The surface this binder covers is a patchwork of loops, short strands and helices on TEM1, an AP2/ERF and B3 domain-containing transcription repressor from Pentapetalae. The binder is an antibody Fv with a heavy and a light chain, each numbered sequentially from its first residue. Every structure and outcome here is computed, and none rests on a binding measurement.

The target sequence, possibly just one domain of the protein: SSSVVLDSENGVETESRKLPSSKYKGVVPQPNGRWGAQIYEKHQRVWLGTFNEEEEAASSYDIAVRRFRGRDAVTNFKSQVDGNDAESAFLDAHSKAEIVDMLRKHTYADEFEQSRRKFVNG

The starting design: VH: QVQLVQSGSELKKPGASVKVSCKASGYTFTSYGMHWVRQAPGQGLEWMGWINTYTGIPTYADDFKGRFVFSLDTSVSTAYLQISSLKAEDTAVYYCARGGQRNSYFYYWGQGTLVTVSS VL: DIVMTQSPLSLPVTPGEPASISCKSSQSLLQLNPQFTPLAWYLQKPGQSPQLLIYWASKRQSGVPDRFSGSGSGTDFTLKISRVEAEDVGVYYCKQNKNGNAFGQGTKLEIK

A model of the two together, with the target as the first chain:
């Protein structure tokens, strides 16, 4: 069908280019309602994973940017507990690669909560 | 406006097959996944799985791996649920439901299709 | 697999009185940002398809009266109706969408 005729003879990713862009930093659309998250370091893209919800992808970026660029990083959402160091301490206790791995594997929330329970208890 | 219109009720014998359709309108069909939900008479809602309408790849909940097949015809914006080797316990209303583009909540539902399996 | 358990399963209520429905998940529904907790509530009125009431545990869907409120985190969630009206009868379902989707068993709300 002519609906797949591209602006050149080569096939092109027209469907992905027509996907709605995100209002959140570091978030890119994926097909069928999914969202990717990414951050740049030294002009190289670091992929943070693919998420079912735009806000989850945006939250993934926020965690990454805090680890990569420090406590004053510009994030998509304000922290619910400004000045609380528990998450900052957790981020500082892990390498950039470890944090990215947790985000990509969707284990970050559980690992941080486990750390937070130990912090509160003692 | 978004609409999901399902095919009419079906009366089948054990061992037969049935194919329920869910025709979508009012949005870009391939931009949103399609989910299927079962409700046996007098019972609660059961999520059966979903199909990625862009790739055509289905995902089934554990209890629905086997006789249940999701498929699509994107040229007519329609999703299908096929059930083979029907059993009496398959008697239920089957709903299609669309997730959101930016979240995974079932904002739009079809009207339901009653499938009755009896001897 | 995450199992959602609702209580009570049957809830007779006098019009004008409050109602409260509990939903517990077998696993934590924690997210990277807790304000986006993957928990929703649906209402199925008699003879109708389900309709979305609450998402993100506490965010009301457009058009839903403010007498409905959702709360909770982790594994324990609650839907409250501050003053039950006749139009609120039906079966209420919680649903998680952290890993796949799973509904609770439903709570049938009736006017007594």
């Amino acid at each position: 069908s002519s609906s797949v005729v591209l602006d050149s003879e080569n096939g092109v990713e027209t469907e992905s280019r027509k996907l709605p862009s995100s209002k959140y930093k570091g978030v890119v659309p994926q097909p069928n309602g999914r969202w990717g998250a990414q951050i740049y370091e030294k002009h190289q893209r670091v992929w943070l994973g693919t998420f079912n919800e735009e806000e989850e992808a945006a939250s993934s970026y926020d965690i990454a940017v805090r680890r990569f660029r420090g406590r004053d990083a510009v994030t998509n959402f304000k922290s619910q507990v400004d000045g609380n160091d528990a998450e900052s301490a957790f981020l500082d206790a892990h390498s950039k690669a470890e944090i990215v791995d947790m985000l990509r594997k969707h284990t970050y929330a559980d690992e941080f909560e486990q750390s937070r329970r130990k912090f509160v208890n003692g | 406006q978004v609409q999901l219109v399902q095919s009419g009720s079906e009366l089948k014998k054990p061992g037969a097959s049935v194919k329920v359709s869910c025709k979508a309108s009012g949005y870009t069909f391939t931009s949103y996944g399609m989910h299927w939900v079962r409700q046996a008479p007098g019972q609660g809602l059961e999520w059966m799985g979903w199909i990625n309408t862009y790739t055509g790849i289905p995902t089934y909940a554990d209890d629905f791996k086997g006789r249940f097949v999701f498929s699509l015809d994107t040229s007519v914006s329609t999703a299908y649920l096929q059930i083979s080797s029907l059993k009496a316990e398959d008697t239920a209303v089957y709903y299609c439901a669309r997730g959101g583009q930016r979240n995974s909540y079932f904002y739009y539902w079809g009207q339901g299709t009653l499938v009755t399996v009896s001897s | 697999d995450i199992v959602m358990t609702q209580s009570p399963l049957s809830l007779p209520v006098t019009p004008g009185e409050p109602a409260s429905i509990s939903c517990k998940s077998s696993q934590s529904l924690l997210q990277l940002n807790p304000q986006f907790t993957p928990l929703a509530w649906y209402l199925q009125k008699p003879g109708q398809s389900p309709q979305l009431l609450i998402y993100w545990a506490s965010k009301r869907q457009s058009g839903v009266p403010d007498r409905f409120s959702g709360s909770g985190s982790g594994t324990d969630f609650t839907l409250k109706i501050s003053r039950v009206e006749a139009e609120d009868v039906g079966v209420y379902y919680c649903k998680q969408n952290k890993n796949g989707n799973a509904f609770g068993q439903g709570t049938k709300l009736e006017i007594k």

Each variant is built on the running best and compared with it. At first that is the starting design, which has no reliable placement on the target.

Light L30G strips the side chain from a CDR-L1 leucine that has no dependable contacts. Is this variant a weaker or stronger partner for the target?

Result: Weaker, by prediction. The placement stays uncertain, so contacts cannot explain the loss. Glycine may loosen the loop.

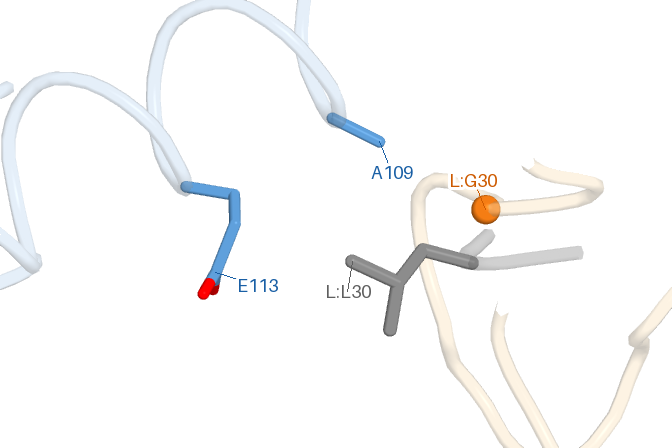
Light L30G near target A109 and E113, with the old side chain gray, the new one orange and the target's residues blue. Throughout, dashed lines are the polar contacts of just the one model drawn; some don't hold up in repeat predictions, and the text doesn't count them.

Heavy G33Y puts a large aromatic ring in CDR-H1, where the glycine has no known partner. Is it likely to make the binder stickier?

Result: No, predicted binding is about unchanged. The binder still finds no settled position, and the swap is dropped.

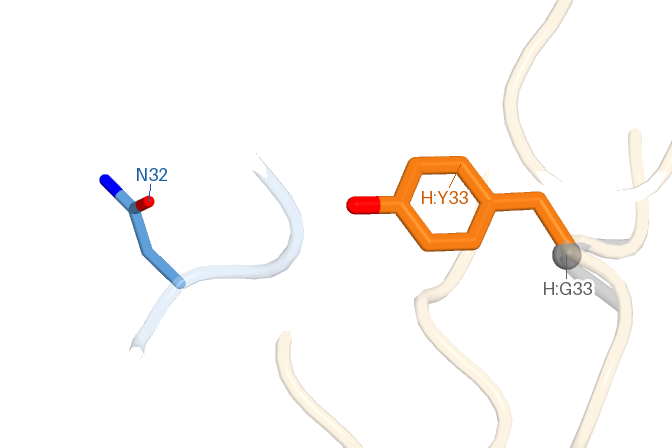
Heavy G33Y near target N32, with the old binder laid onto the new pose.

Heavy I57E in CDR-H2 comes together with heavy Q101R and Y105F in CDR-H3, adding opposite charges and removing a hydroxyl. None of the old residues has a trustworthy contact. Gain, loss or no change?

Result: A predicted loss. The docking remains unresolved, and this variant alone cannot say which swap is responsible.

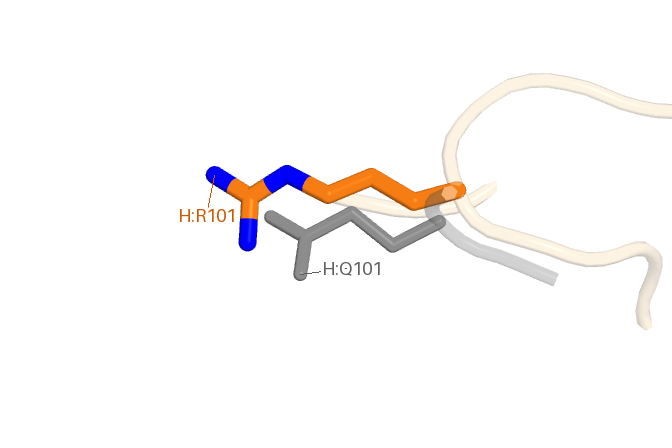
Heavy Q101R, with the old binder laid onto the new pose and no target residue close enough to draw.

Heavy S31D gives CDR-H1 a negative charge in place of a serine with no established contact. Does that make a weaker or stronger partner?

Result: Weaker, the prediction suggests. An acid may be unwelcome beside a target with many acids of its own, but there is no firm pose to check this against.

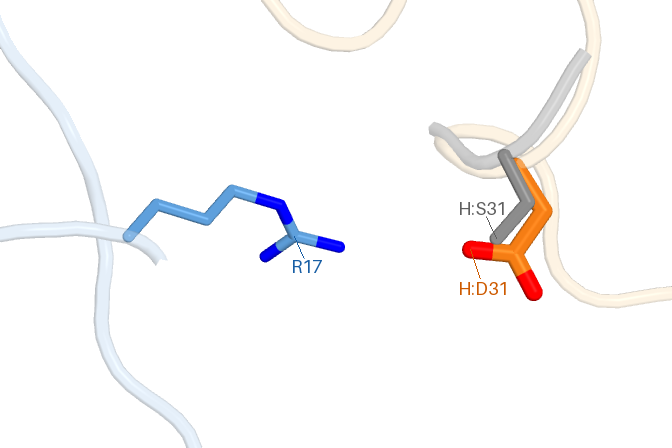
Heavy S31D near target R17, with the old binder laid onto the new pose.

Light N99K adds a positive charge to CDR-L3, replacing an asparagine whose contacts are also unknown. Is the binder likely to be stickier?

Result: No, it is expected to be less sticky. No convincing complex forms, so the cause is unclear.

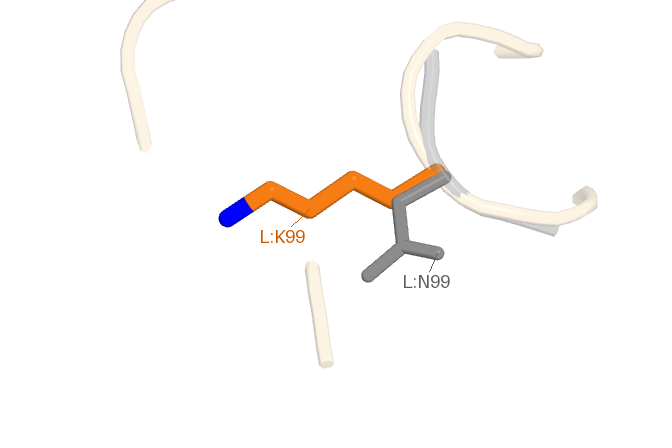
Light N99K, with no target residue close enough to draw.

Light L32Y trades a CDR-L1 leucine, with no partner that can be assigned, for a bulkier and more polar ring. Gain, loss or no change?

Result: A computed loss. The placement is still too doubtful to supply a reason, and the starting design remains the running best.

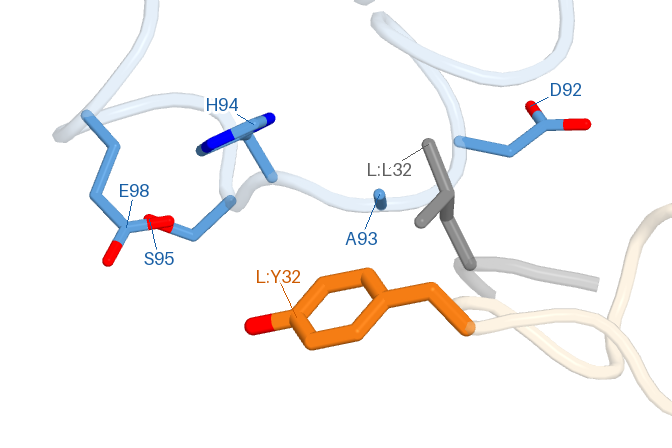
Light L32Y near target D92, A93, H94, S95 and E98, with the old binder laid onto the new pose.

Heavy Q101R now comes alone, replacing the CDR-H3 glutamine, which has no definite contact, with a longer, positively charged side chain. Is this a weaker or stronger partner?

Result: Far stronger, in the prediction, and it becomes the running best. The binder now takes a credible pose, with heavy R101 resting against target P20. Arginine's long stem can lie along a proline ring, and its charge plausibly suits the acidic surroundings. The earlier loss with this same swap therefore seems to come from adding heavy I57E, heavy Y105F or both.

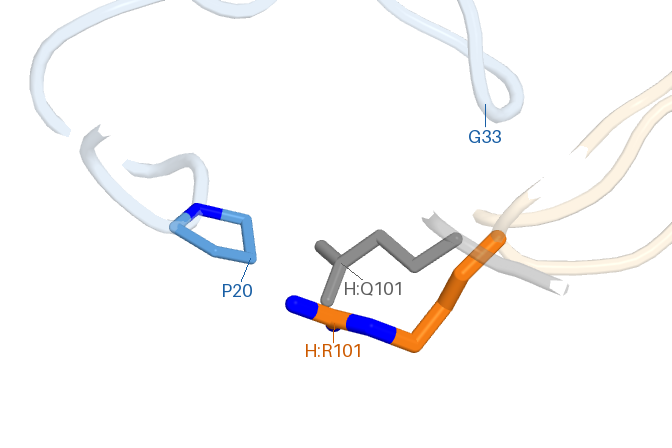
Heavy Q101R beside target P20 and G33.

Heavy N52D turns an amide into an acid in CDR-H2, where the asparagine leans on target N32. Is it likely to make the binder stickier?

Result: No, likely less sticky by computation. Yet the aspartate keeps that packing, hydrogen-bonds to target N32 and forms a salt bridge with target R34. Elsewhere, light Q31 and N97 gain hydrogen bonds to target E56 and E53 respectively, and heavy R102 moves its salt bridge from target E55 to E54. These contacts do not explain the loss, though pulling a charge out of water may cost more than the new bonds repay.

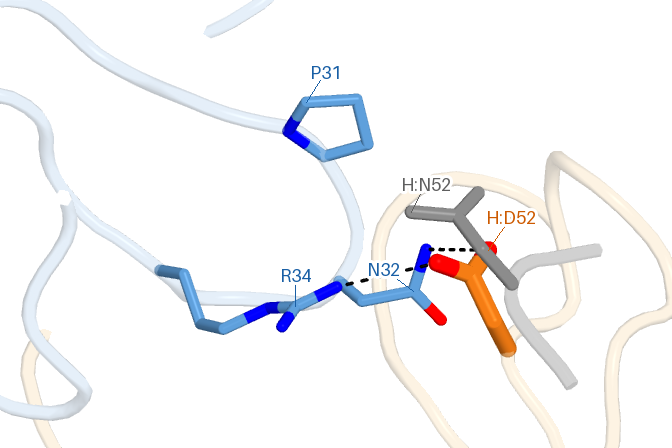
Heavy N52D beside target P31, N32 and R34.

Light Q31G removes a CDR-L1 side chain that sits against target E56. Gain, loss or no change?

Result: A predicted gain, and the swap is carried forward. The glycine only grazes target A109, and light L30 loses its packing on target E113. However, heavy N103 now nestles against target N52, with hydrogen bonding that includes a backbone-to-backbone link. Trimming the light loop may let CDR-H3 seat more closely.

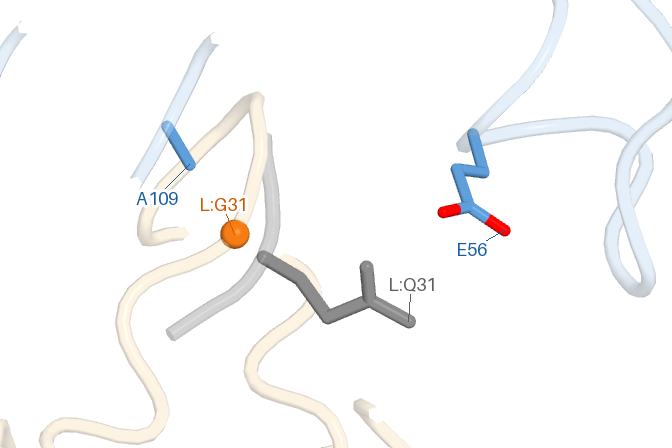
Light Q31G near target E56 and A109.

Heavy S104N enlarges a CDR-H3 serine that hydrogen-bonds to target N52. Is this a weaker or stronger partner?

Result: Much weaker, as modelled, and the binder no longer holds a reliable pose. Asparagine can also make hydrogen bonds, so the likely trouble is its size or geometry at a closely fitted spot.

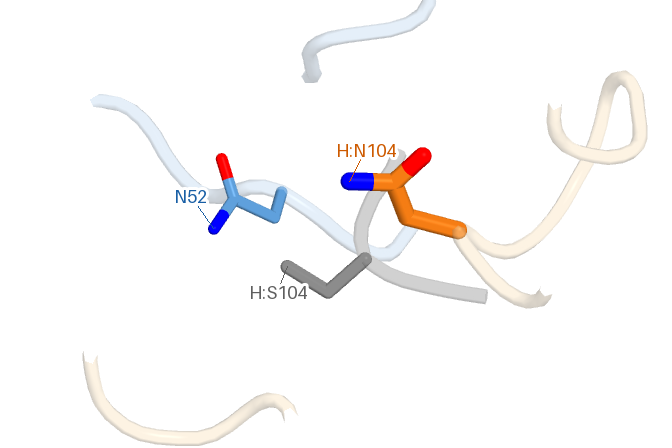
Heavy S104N beside target N52.

Heavy G99S and Y105R in CDR-H3 arrive with light Q61A in CDR-L2. The tyrosine packs against target E53 and hydrogen-bonds to it, while the other two have no lasting target contact. Is the trio likely to make the binder stickier?

Result: Yes, it is predicted to be stickier, and all three swaps join the running best. The pose shifts, and heavy R105 forms salt bridges with target E9 and E53. Heavy S99 just brushes target N32, and light A61 stays out of steady contact. Heavy S104 moves its hydrogen bond from target N52 to E53, and heavy Y107 settles against target N10. An arginine between acids is an appealing explanation, but no variant isolates it.

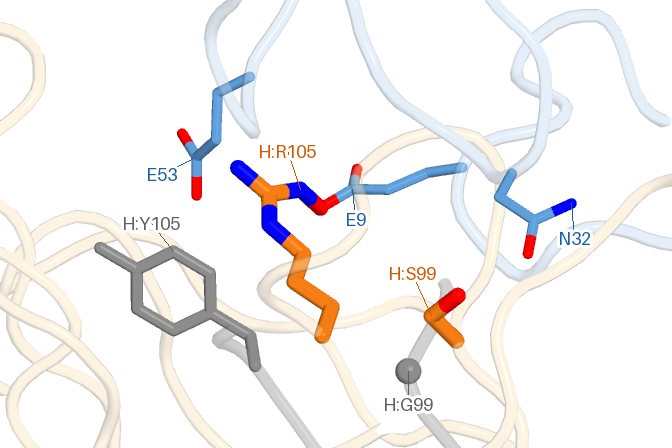
Heavy Y105R and G99S near target E9, N32 and E53.

Heavy Y108H puts a smaller ring in place of a CDR-H3 tyrosine that skims target N10, G11 and V12. Gain, loss or no change?

Result: Essentially no change in predicted binding, so the tyrosine stays. The histidine makes no steady contact, suggesting that those glancing touches contribute little.

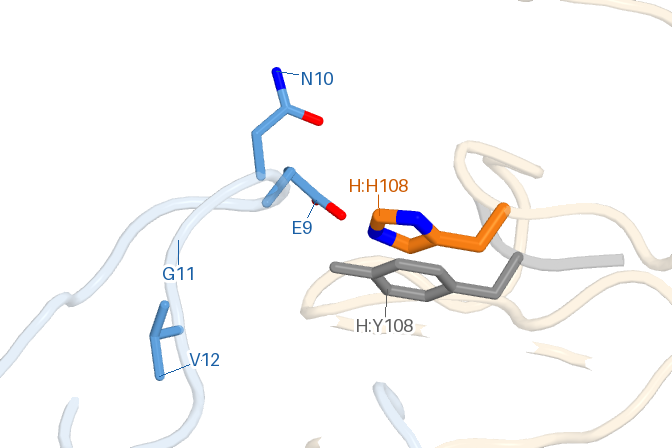
Heavy Y108H near target E9, N10, G11 and V12.

Light F36W enlarges a CDR-L1 ring that lies against target E55 and F77. Is this a weaker or stronger partner?

Result: Far weaker, according to the prediction. The tryptophan touches the same residues, and heavy R102 even gains salt bridges to target E53 and E54, but heavy N103 loses its packing on target G33. The larger ring may disturb the seating of CDR-H3, although the contacts alone hardly account for so large a drop.

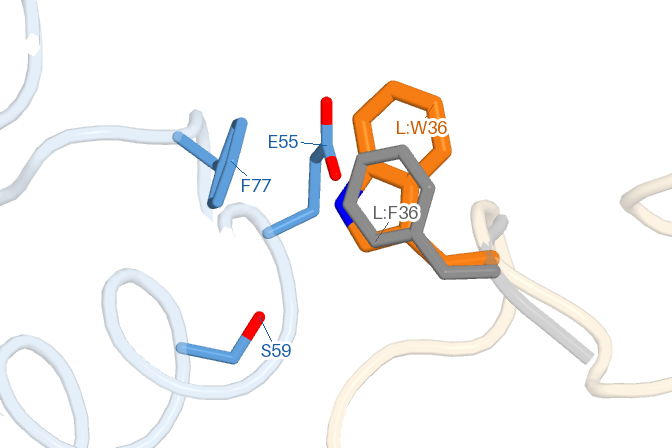
Light F36W near target E55, S59 and F77.

Heavy S31N in CDR-H1 is combined with heavy G100N and Y107F in CDR-H3. The serine's backbone hydrogen-bonds to target N32, the glycine lightly touches target E9, N10 and G33, and the tyrosine rests on target N10. Is the binder likely to be stickier?

Result: No, it is expected to be far less sticky. The pose shifts, and although heavy N31 makes backbone hydrogen bonds with target N32 and G33, heavy N100 and F107 have no steady contact. Packing is also lost between heavy W50 and target R34, heavy R101 and target W35, and heavy R102 and target E53. Crowding where the glycine was could be the cause, but the three swaps cannot be separated.

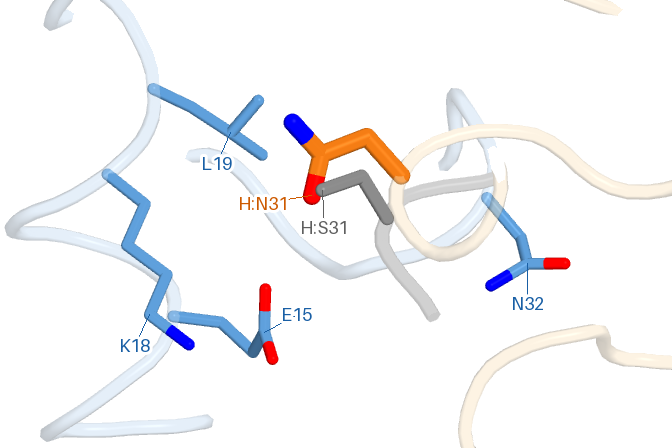
Heavy S31N near target E15, K18, L19 and N32.

The best design overall carries heavy G99S, Q101R and Y105R with light Q31G and Q61A. It is predicted to bind far better than the start, through a confidently modelled interface.

Its sequence: VH: QVQLVQSGSELKKPGASVKVSCKASGYTFTSYGMHWVRQAPGQGLEWMGWINTYTGIPTYADDFKGRFVFSLDTSVSTAYLQISSLKAEDTAVYYCARSGRRNSRFYYWGQGTLVTVSS VL: DIVMTQSPLSLPVTPGEPASISCKSSQSLLGLNPQFTPLAWYLQKPGQSPQLLIYWASKRASGVPDRFSGSGSGTDFTLKISRVEAEDVGVYYCKQNKNGNAFGQGTKLEIK

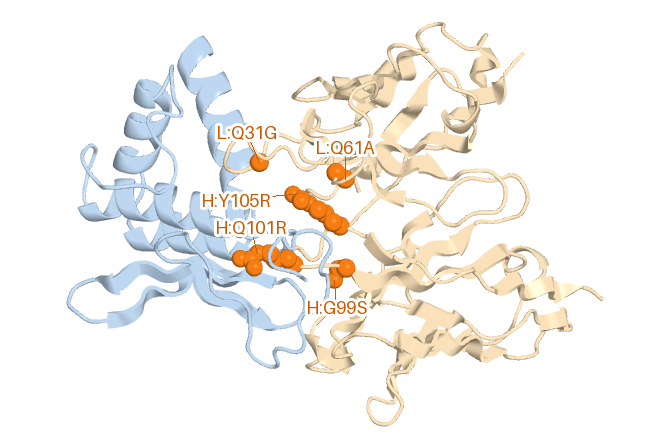
The whole final complex, with the target pale blue, the binder pale orange and the side chains that differ from the start as orange spheres.

For this target, the predictions favor a positively charged CDR-H3 facing the acidic patch. Arginine at heavy 101 has the clearest support: in the final complex it packs on target P20 and W35, hydrogen-bonds to the backbone of target S21 and pairs with target E54. Heavy R102 pairs with target E55, and heavy R105 with target E9 and E53. Between them, heavy N103 fits against target G33 and N52, and heavy 104 favors a small serine that bonds to target E53.

Around this core, target N32 takes backbone hydrogen bonds from heavy T30, S31, G33 and T53, with heavy W50 and a neutral heavy N52 packed against it. The light chain supplies hydrophobic contact, with L32 on target S59, S60, I63, L103 and Y108, and F36 on target E55 and F77. Light K98 pairs with target D110, and light 31 does better as glycine than as glutamine.

The predictions argue against an acid at heavy 52, extra bulk at heavy 104 or light 36, and changing heavy 31, 100 and 107 together as tried here. They also caution against trusting an added salt bridge for its own sake, since the seating of CDR-H3 as a whole appears to matter more.